The target was a DUF4404 domain-containing protein from Planctomycetota.

Target sequence: MDKNRVRDALHTLQAELSCANTLDDASRQSLLATIADIHRQLEAGDDLPAAESESLGGKLQDSILEFEAEHPQVTAAVNQVAAALANLGI

Starting minibinder sequence: MPSPSEKTRAYRRILRRLREVSRLLRELRRENPDDPRESRRLRRIERAVPFMAAFVLLLARSAQ

Structure prediction before any mutation:
């Protein structure tokens, strides 16, 4: 399998997020920025220094942390959902 | 203005596409196991997808 299938899937996701009227602008931009970072990592090869020490979705992690600070009762649910999605391949 | 069921469908479509991206990244990584720099890069990308899915699920729950 080549990278073109991944690029096509990312383009489809990007289009869906850009047109989704269910998202507020801040949330949309956080997700689109993560997709842009994924595109850079997929294409750039070896030019990204120390990216292993910072997660690719660092801005997205900040948005999740801000949401958790505003809604402290949901922190366990968010971590549980993230772990479940990783385990199930979502 | 989207109705509650339209919002649910939109979030479900986004989650489905994230699942597809995750699957394709895993397949790409498995096809090139002998390139450790490429494998490390693909694993890093693959790790970002669950955070995106968690954020989308968080947003979907707050819209209820």
């Amino acid at each position: 399998m080549d990278k073109n299938r991944v690029r096509d899937a990312l383009h489809t996701l990007q289009a869906e997020l850009s047109c989704a009227n269910t998202l507020d602008d801040a949330s949309r931009q956080s997700l689109l920025a993560t997709i842009a970072d994924i595109h850079r990592q997929l294409e750039a090869g070896d030019d990204l220094p120390a990216a292993e020490s910072e997660s690719l979705g660092g801005k997205l992690q900040d948005s999740i942390l801000e949401f958790e600070a505003e809604h402290p009762q949901v922190t366990a649910a968010v971590n549980q959902v993230a772990a479940a999605l990783a385990n199930l391949g979502i | 203005m989207p109705s509650p069921s339209e919002k649910t469908r939109a979030y479900r479509r986004i989650l489905r596409r994230l699942r597809e991206v995750s699957r394709l990244l895993r397949e790409l990584r498995r096809e090139n196991p002998d390139d450790p720099r490429e494998s490390r890069r693909l694993r890093r990308i693959e790790r970002a997808v669950p955070f995106m899915a968690a954020f989308v699920l968080l947003l979907a729950r707050s819209a209820q």

All structures and effects on binding came from computational prediction, not from measurement.

Trial 1 made the binder edits p.Leu24Tyr and p.Ile45Ser. Leu24, in helix 1, had rested against target Arg5 and Val6, and Ile45, in helix 2, against target Ile38, Gln41, Leu42 and Leu56. With both in place, the binder was predicted to underperform the running best, still the starting design. Its placement was too uncertain to reveal new contacts. Serine may have been too small and polar for that mostly hydrophobic patch, though tyrosine could have shared the blame.

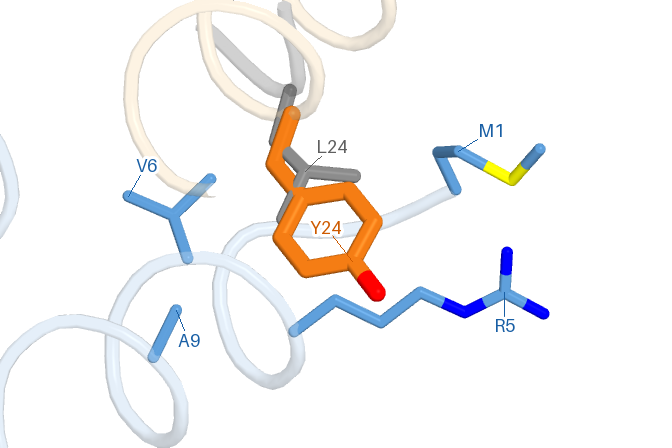
The site of p.Leu24Tyr, with the old side chain gray, the new one orange, and target Met1, Arg5, Val6 and Ala9 blue. These views use one predicted model apiece and draw its polar contacts as dashes; a bond that most other predictions lack is treated as absent in the text.

Trial 2 paired p.Val21Ile with p.Ile45Tyr. Binder Val21, in helix 1, had touched target Ala9 and Leu10, while binder Ile45 had covered the patch around target Ile38. The computed outcome was strongly negative for binding, and the running best stood. No reliable arrangement emerged. Both edits added bulk, so crowding at either site was plausible.

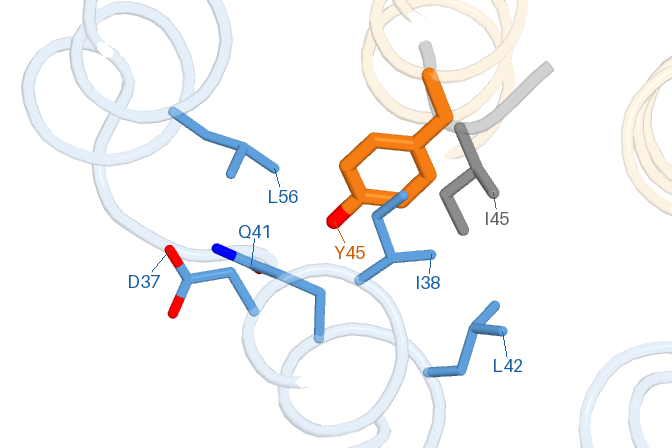
The edit p.Ile45Tyr beside target Asp37, Ile38, Gln41, Leu42 and Leu56.

Trial 3 combined p.Leu18Tyr in helix 1 with p.Phe51Trp in helix 2, replacing residues that had touched target Leu13 and Gln61, respectively. Once both were in the sequence, predicted affinity was about unchanged, and neither was kept. Tyr18 still met target Leu13, while Trp51 lay against target Ile64, perhaps trading one contact for a comparable one.

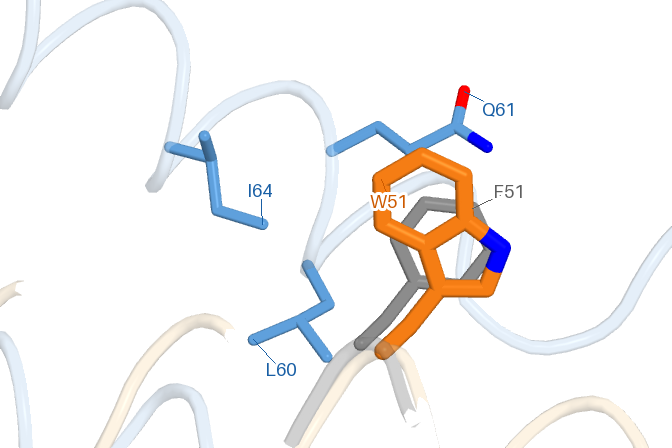
The edit p.Phe51Trp beside target Leu60, Gln61 and Ile64.

Trial 4 made p.Phe51Leu alone, removing the ring that had leaned on target Gln61. In this model, the edit left the binder better at binding the target, and it entered the running best. Leu51 kept that contact and added target Gly57 and Leu60. The smaller, branched side chain probably fitted this helical surface more closely.

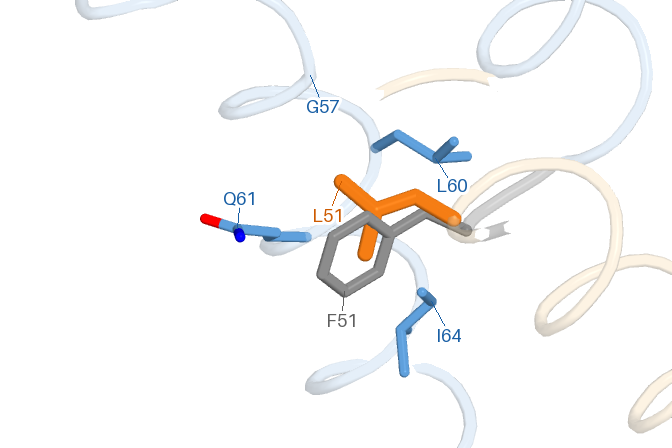
The edit p.Phe51Leu beside target Gly57, Leu60, Gln61 and Ile64.

Trial 5 introduced p.Pro50Gly and p.Leu59His in helix 2. Pro50 had touched target Ile90, and Leu59 target Ser27 and Phe67. With these edits, affinity was expected to decrease, and the pair was dropped. Gly50 made no lasting contact, His59 hydrogen-bonded to target Ser27, and binder Leu51 lost target Leu60. Lost packing and glycine's flexibility may have outweighed the new bond.

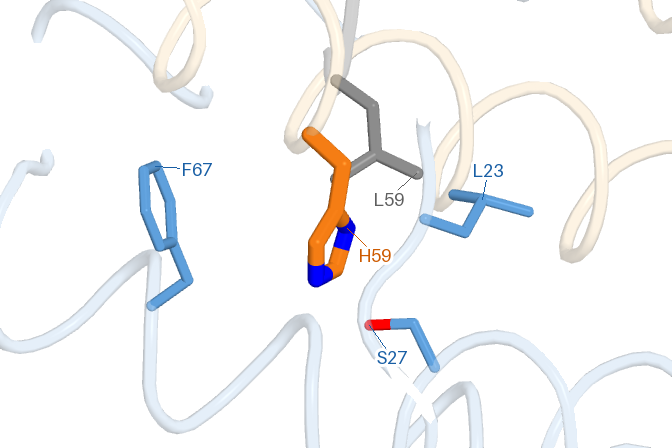
The edit p.Leu59His beside target Leu23, Ser27 and Phe67.

Trial 6 coupled p.Phe55Leu with p.Leu59His. Binder Phe55, in helix 2, had lain among target Ser27, Leu31, Leu60, Ser63, Ile64 and Phe67, sharing the first and last with binder Leu59. When the pair was modeled, the complex was stabilized, and both joined the running best. Leu55 kept all those partners except Leu60 and Phe67. His59 nestled against target Leu23 and Phe67 and hydrogen-bonded to target Ser27 and the Asp24 backbone. A smaller neighbor may have let histidine settle into this partly polar site, but neither edit was tested alone.

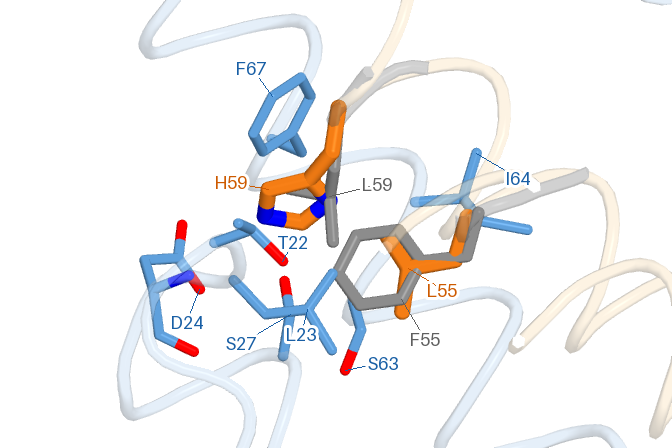
The edits p.Phe55Leu and p.Leu59His beside target Thr22, Leu23, Asp24, Ser27, Ser63, Ile64 and Phe67.

Trial 7 made p.Leu51Gln and p.Leu58Phe in helix 2. Leu51 had touched target Gly57, Leu60 and Gln61, and Leu58 target Phe67, Val74 and Val81. With both in place, the binder was predicted to fall far short of the running best, so both were discarded. Gln51 hydrogen-bonded to target Gln61 and touched Ala82, while Phe58 met target Phe67, Val78 and Val81. Binder Arg13 lost its salt bridge to target Glu16. Added polarity at one hydrophobic site or bulk at the other may have shifted the binder.

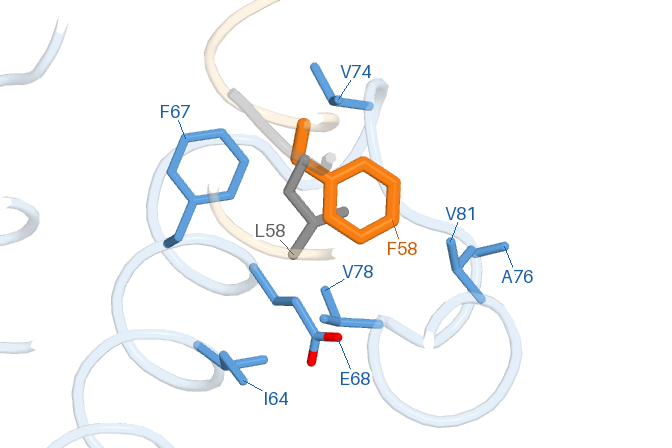
The edit p.Leu58Phe beside target Phe67, Val74, Val78 and Val81.

Trial 8 made p.Arg41Lys in helix 2. Arg41 had touched target Gln41 and Gly45 and hydrogen-bonded to their backbones, near the like-charged target Lys3. The computed outcome against the running best was essentially flat, and arginine stayed. Lysine bonded to the backbones of target Gln41 and Ala44 and remained near Lys3, probably preserving both the attraction and the repulsion.

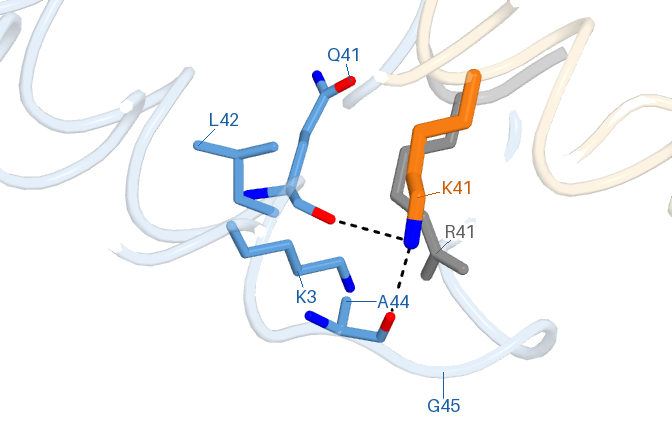
The edit p.Arg41Lys beside target Lys3, Gln41, Ala44 and Gly45.

Trial 9 made p.Leu58Ala, shortening the side chain that had reached target Phe67, Val74 and Val81. Once it was in the sequence, predicted affinity was lower, and leucine was retained. Ala58 reached only Phe67, and binder Leu57 lost target Leu85. Alanine was probably too short to fill this hydrophobic site.

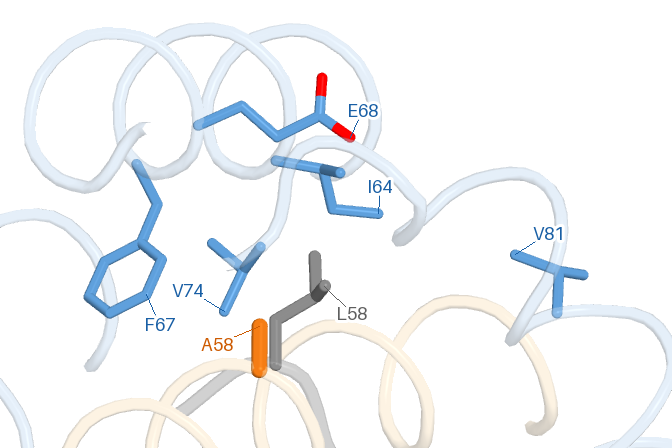
The edit p.Leu58Ala beside target Ile64, Phe67, Val74 and Val81.

Trial 10 combined p.Glu31Trp in helix 1 with p.Ser62Ala in helix 2. Glu31 had touched target Met1 and hydrogen-bonded to its backbone; Ser62 had touched target Phe67 and hydrogen-bonded to Gln73. In this model, the pair improved binding and was carried into the running best. Trp31 lay against target Met1, and Ala62 against target Phe67 and His71. Nonpolar packing apparently more than repaid the lost hydrogen bonds, though each edit's share was unknown.

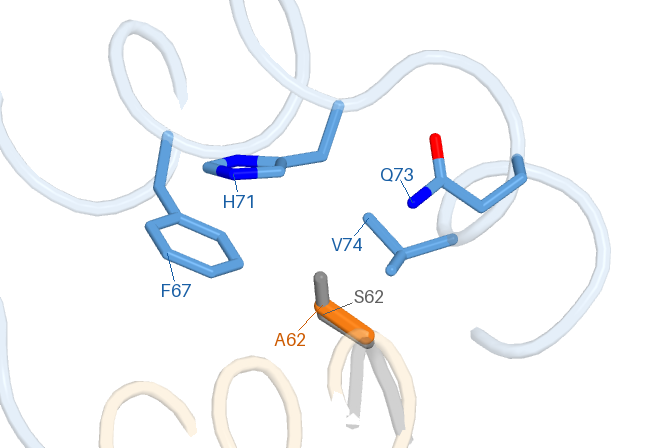
The edit p.Ser62Ala beside target Phe67, His71, Gln73 and Val74.

Trial 11 applied p.Arg41Lys to the updated running best, where arginine still touched target Gln41 and bonded to its backbone and that of target Gly45. With this edit, affinity was expected to stay about level, and it was not adopted. Lysine kept the Gln41 contacts and stayed near target Lys3 but lost the Gly45 bond, suggesting that this bond contributed little.

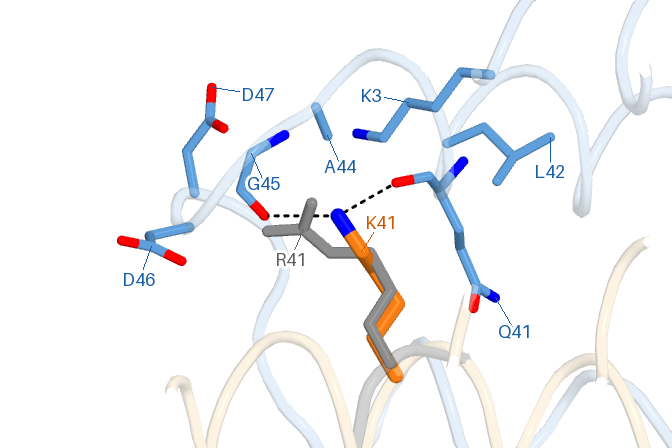
The edit p.Arg41Lys beside target Lys3, Gln41, Gly45 and Asp46.

Trial 12 paired p.Leu24Met with p.Ile45Thr. Leu24 had touched target Arg5 and Val6, and Ile45 target Ile38, Gln41 and Leu42. When these edits were modeled, the complex was greatly destabilized, and neither was kept. Met24 reached target Met1, Val6 and Ala9, but Thr45 retained only target Leu42, and binder Lys7 and Tyr11 lost target Thr22. Every design replacing Ile45 had fared worse, suggesting that its size and hydrophobicity mattered, although it never changed alone.

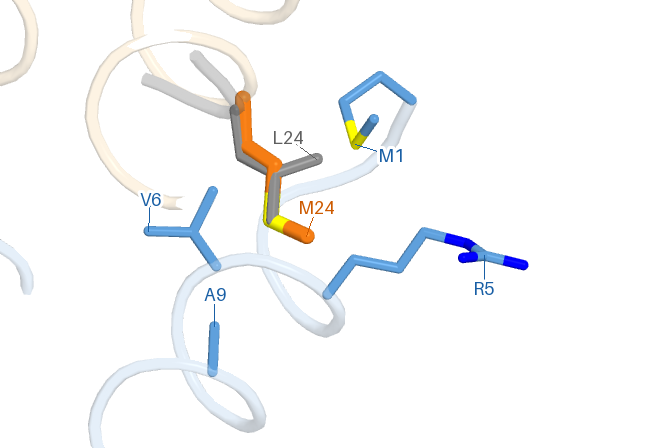
The edit p.Leu24Met beside target Met1, Arg5, Val6 and Ala9.

Trial 13 made p.Tyr11Ile in helix 1 and p.Arg44Met in helix 2. Tyr11 had rested on target Thr22 and hydrogen-bonded to its backbone, while Arg44 had touched target Ser53. With both in place, the binder was predicted to underperform the running best, which stood. Ile11 only grazed Thr22, whereas Met44 added target Gln41 and Leu56. Losing tyrosine's reach and hydroxyl may have cost more than methionine supplied.

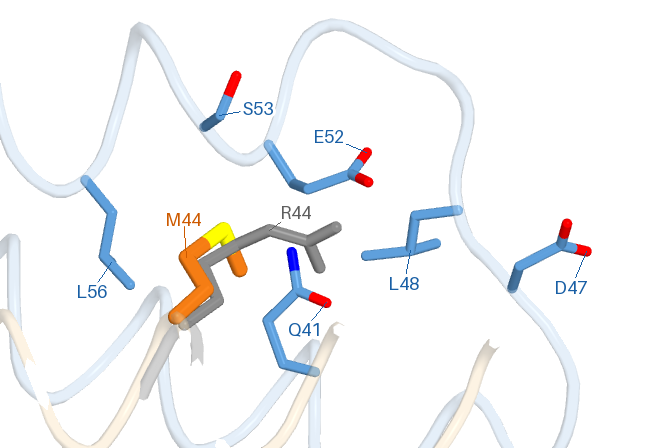
The edit p.Arg44Met beside target Gln41, Ser53 and Leu56.

Trial 14 combined p.Tyr11Leu and p.Arg17Ile in helix 1. Tyr11 had held target Thr22, and Arg17 had lain along target Thr12 and Leu13 while forming a salt bridge with Glu16. The computed outcome was negative for binding, and both were set aside. Leu11 touched target Thr22 and Leu23, and Ile17 kept target Thr12 and Leu13. Since packing survived at both sites, the missing hydrogen bond, salt bridge or both probably mattered.

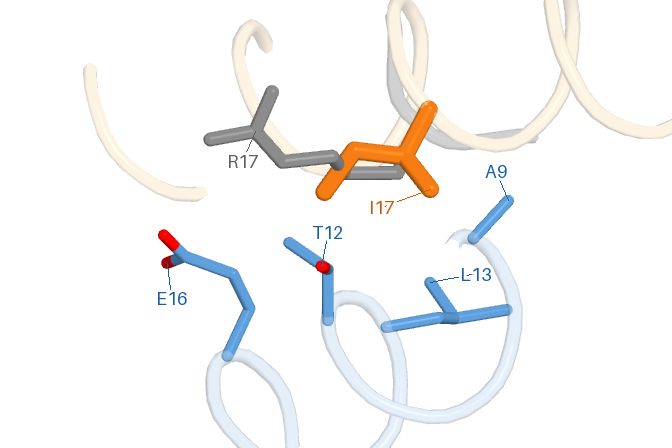
The edit p.Arg17Ile beside target Ala9, Thr12, Leu13 and Glu16.

Trial 15 introduced p.Leu51Ile and p.Ala54Ile in helix 2. Leu51 had touched target Leu60 and Gln61, while Ala54 had scarcely reached target Ile64, Val81 and Leu85. Once both were in the sequence, predicted affinity was about the same, and the running best remained. Ile54 engaged those residues more fully, but Ile51 kept only target Leu60, and binder Leu58 lost target Val81. Gains and losses may have canceled.

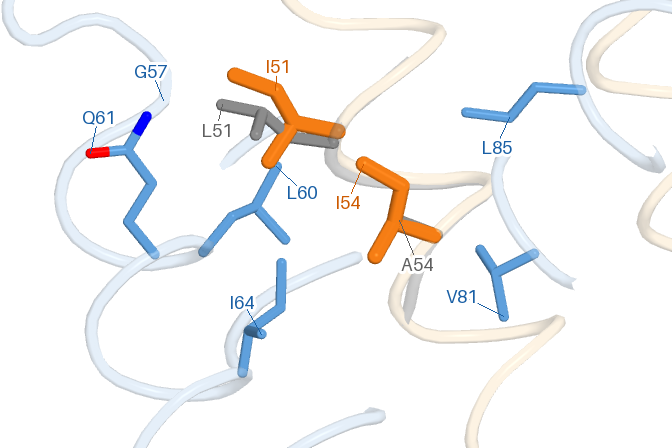
The edits p.Leu51Ile and p.Ala54Ile beside target Leu60, Gln61, Ile64, Val81 and Leu85.

Trial 16 made p.Arg44Thr, replacing the arginine that had touched target Ser53. In this model, the binder was left no clearly better or worse at binding, and the edit was not kept. Thr44 met target Ser53 and Leu56, suggesting that this position needed neither length nor positive charge.

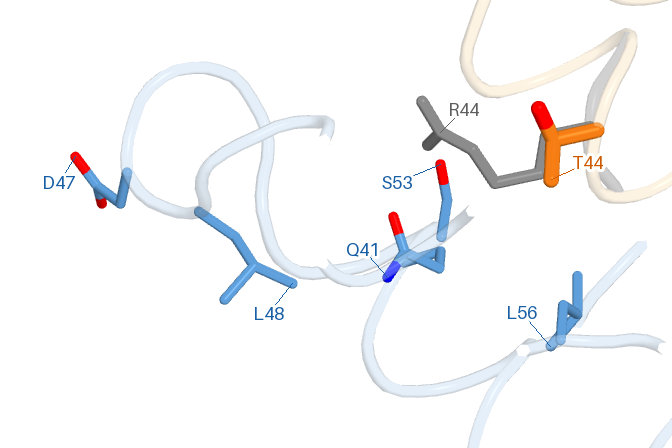
The edit p.Arg44Thr beside target Gln41, Ser53 and Leu56.

Trial 17 paired p.Tyr11Ser with p.Arg41Thr. Both old residues had hydrogen-bonded to the target's backbone, tyrosine at Thr22 and arginine at Gln41 and Gly45. With these edits, affinity was expected to decrease, and both were dropped. Ser11 hardly reached target Thr22, and Thr41 merely rested on target Gln41. The short side chains probably could not span those gaps, and removing the positive charge near target Lys3 did not appear to compensate.

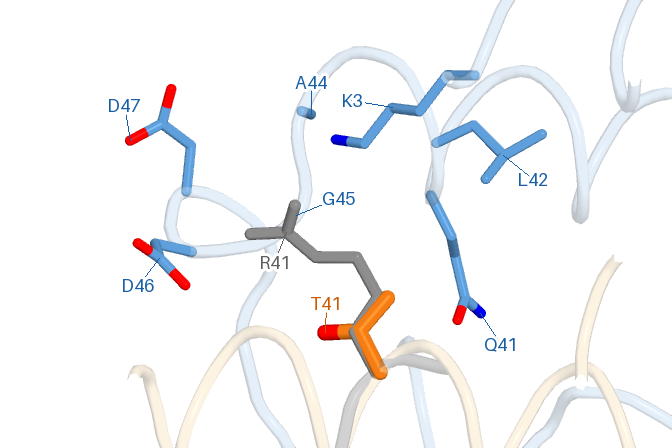
The edit p.Arg41Thr beside target Lys3, Gln41 and Gly45.

Trial 18 made p.Met52Asn in helix 2, where methionine had sat among target Leu31, Thr34 and Leu60. When it was modeled, the complex was severely destabilized, and methionine stayed. The binder could not be placed reliably, so the new contacts were unknown. A short polar amide probably could neither fill this hydrophobic site nor find enough hydrogen-bond partners there.

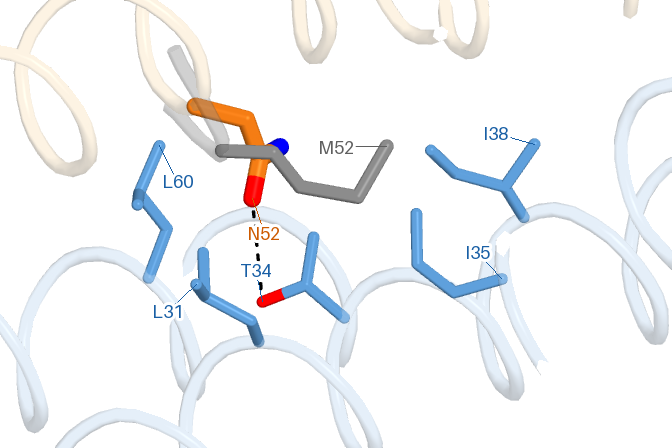
The edit p.Met52Asn beside target Leu31, Thr34, Ile35, Ile38 and Leu60.

The overall best was the design from trial 10, carrying p.Glu31Trp, p.Phe51Leu, p.Phe55Leu, p.Leu59His and p.Ser62Ala. It was predicted to bind far better than the start, with a confidently modeled interface.

Final sequence: MPSPSEKTRAYRRILRRLREVSRLLRELRRWNPDDPRESRRLRRIERAVPLMAALVLLHARAAQ

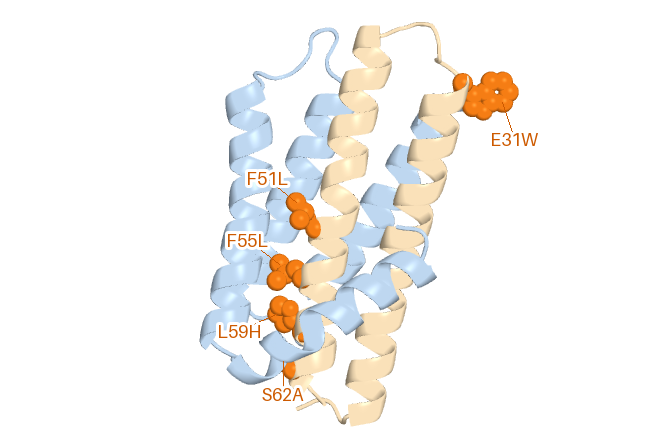
The whole final complex, with the target pale blue, the binder pale orange and the side chains that differ from the start as orange spheres.

The predictions favored a binder whose helix 2 presented medium-sized hydrophobic side chains: Ile45, Leu51, Met52, Leu55 and Leu58. Single edits supported the choices at 51, 52 and 58, while those at 45 and 55 rested on pairs. On helix 1, binder Ile14, Leu18, Val21 and Leu24 supplied further nonpolar contacts.

Around this core, the predictions favored polar side chains long enough to reach their partners: binder Tyr11 for the target Thr22 backbone, Arg17 for target Glu16, and arginine or lysine at 41 for the target Gln41 backbone. Binder His59 was favored together with Leu55, and Trp31 together with Ala62, while position 44 tolerated threonine. The predictions argued against asparagine at binder position 52 and alanine at 58. Less certainly, because the evidence came from paired edits, they also argued against small polar or bulky residues at 45, glycine at 50, glutamine at 51 with phenylalanine at 58, and giving up the polar contacts at 11, 17 and 41.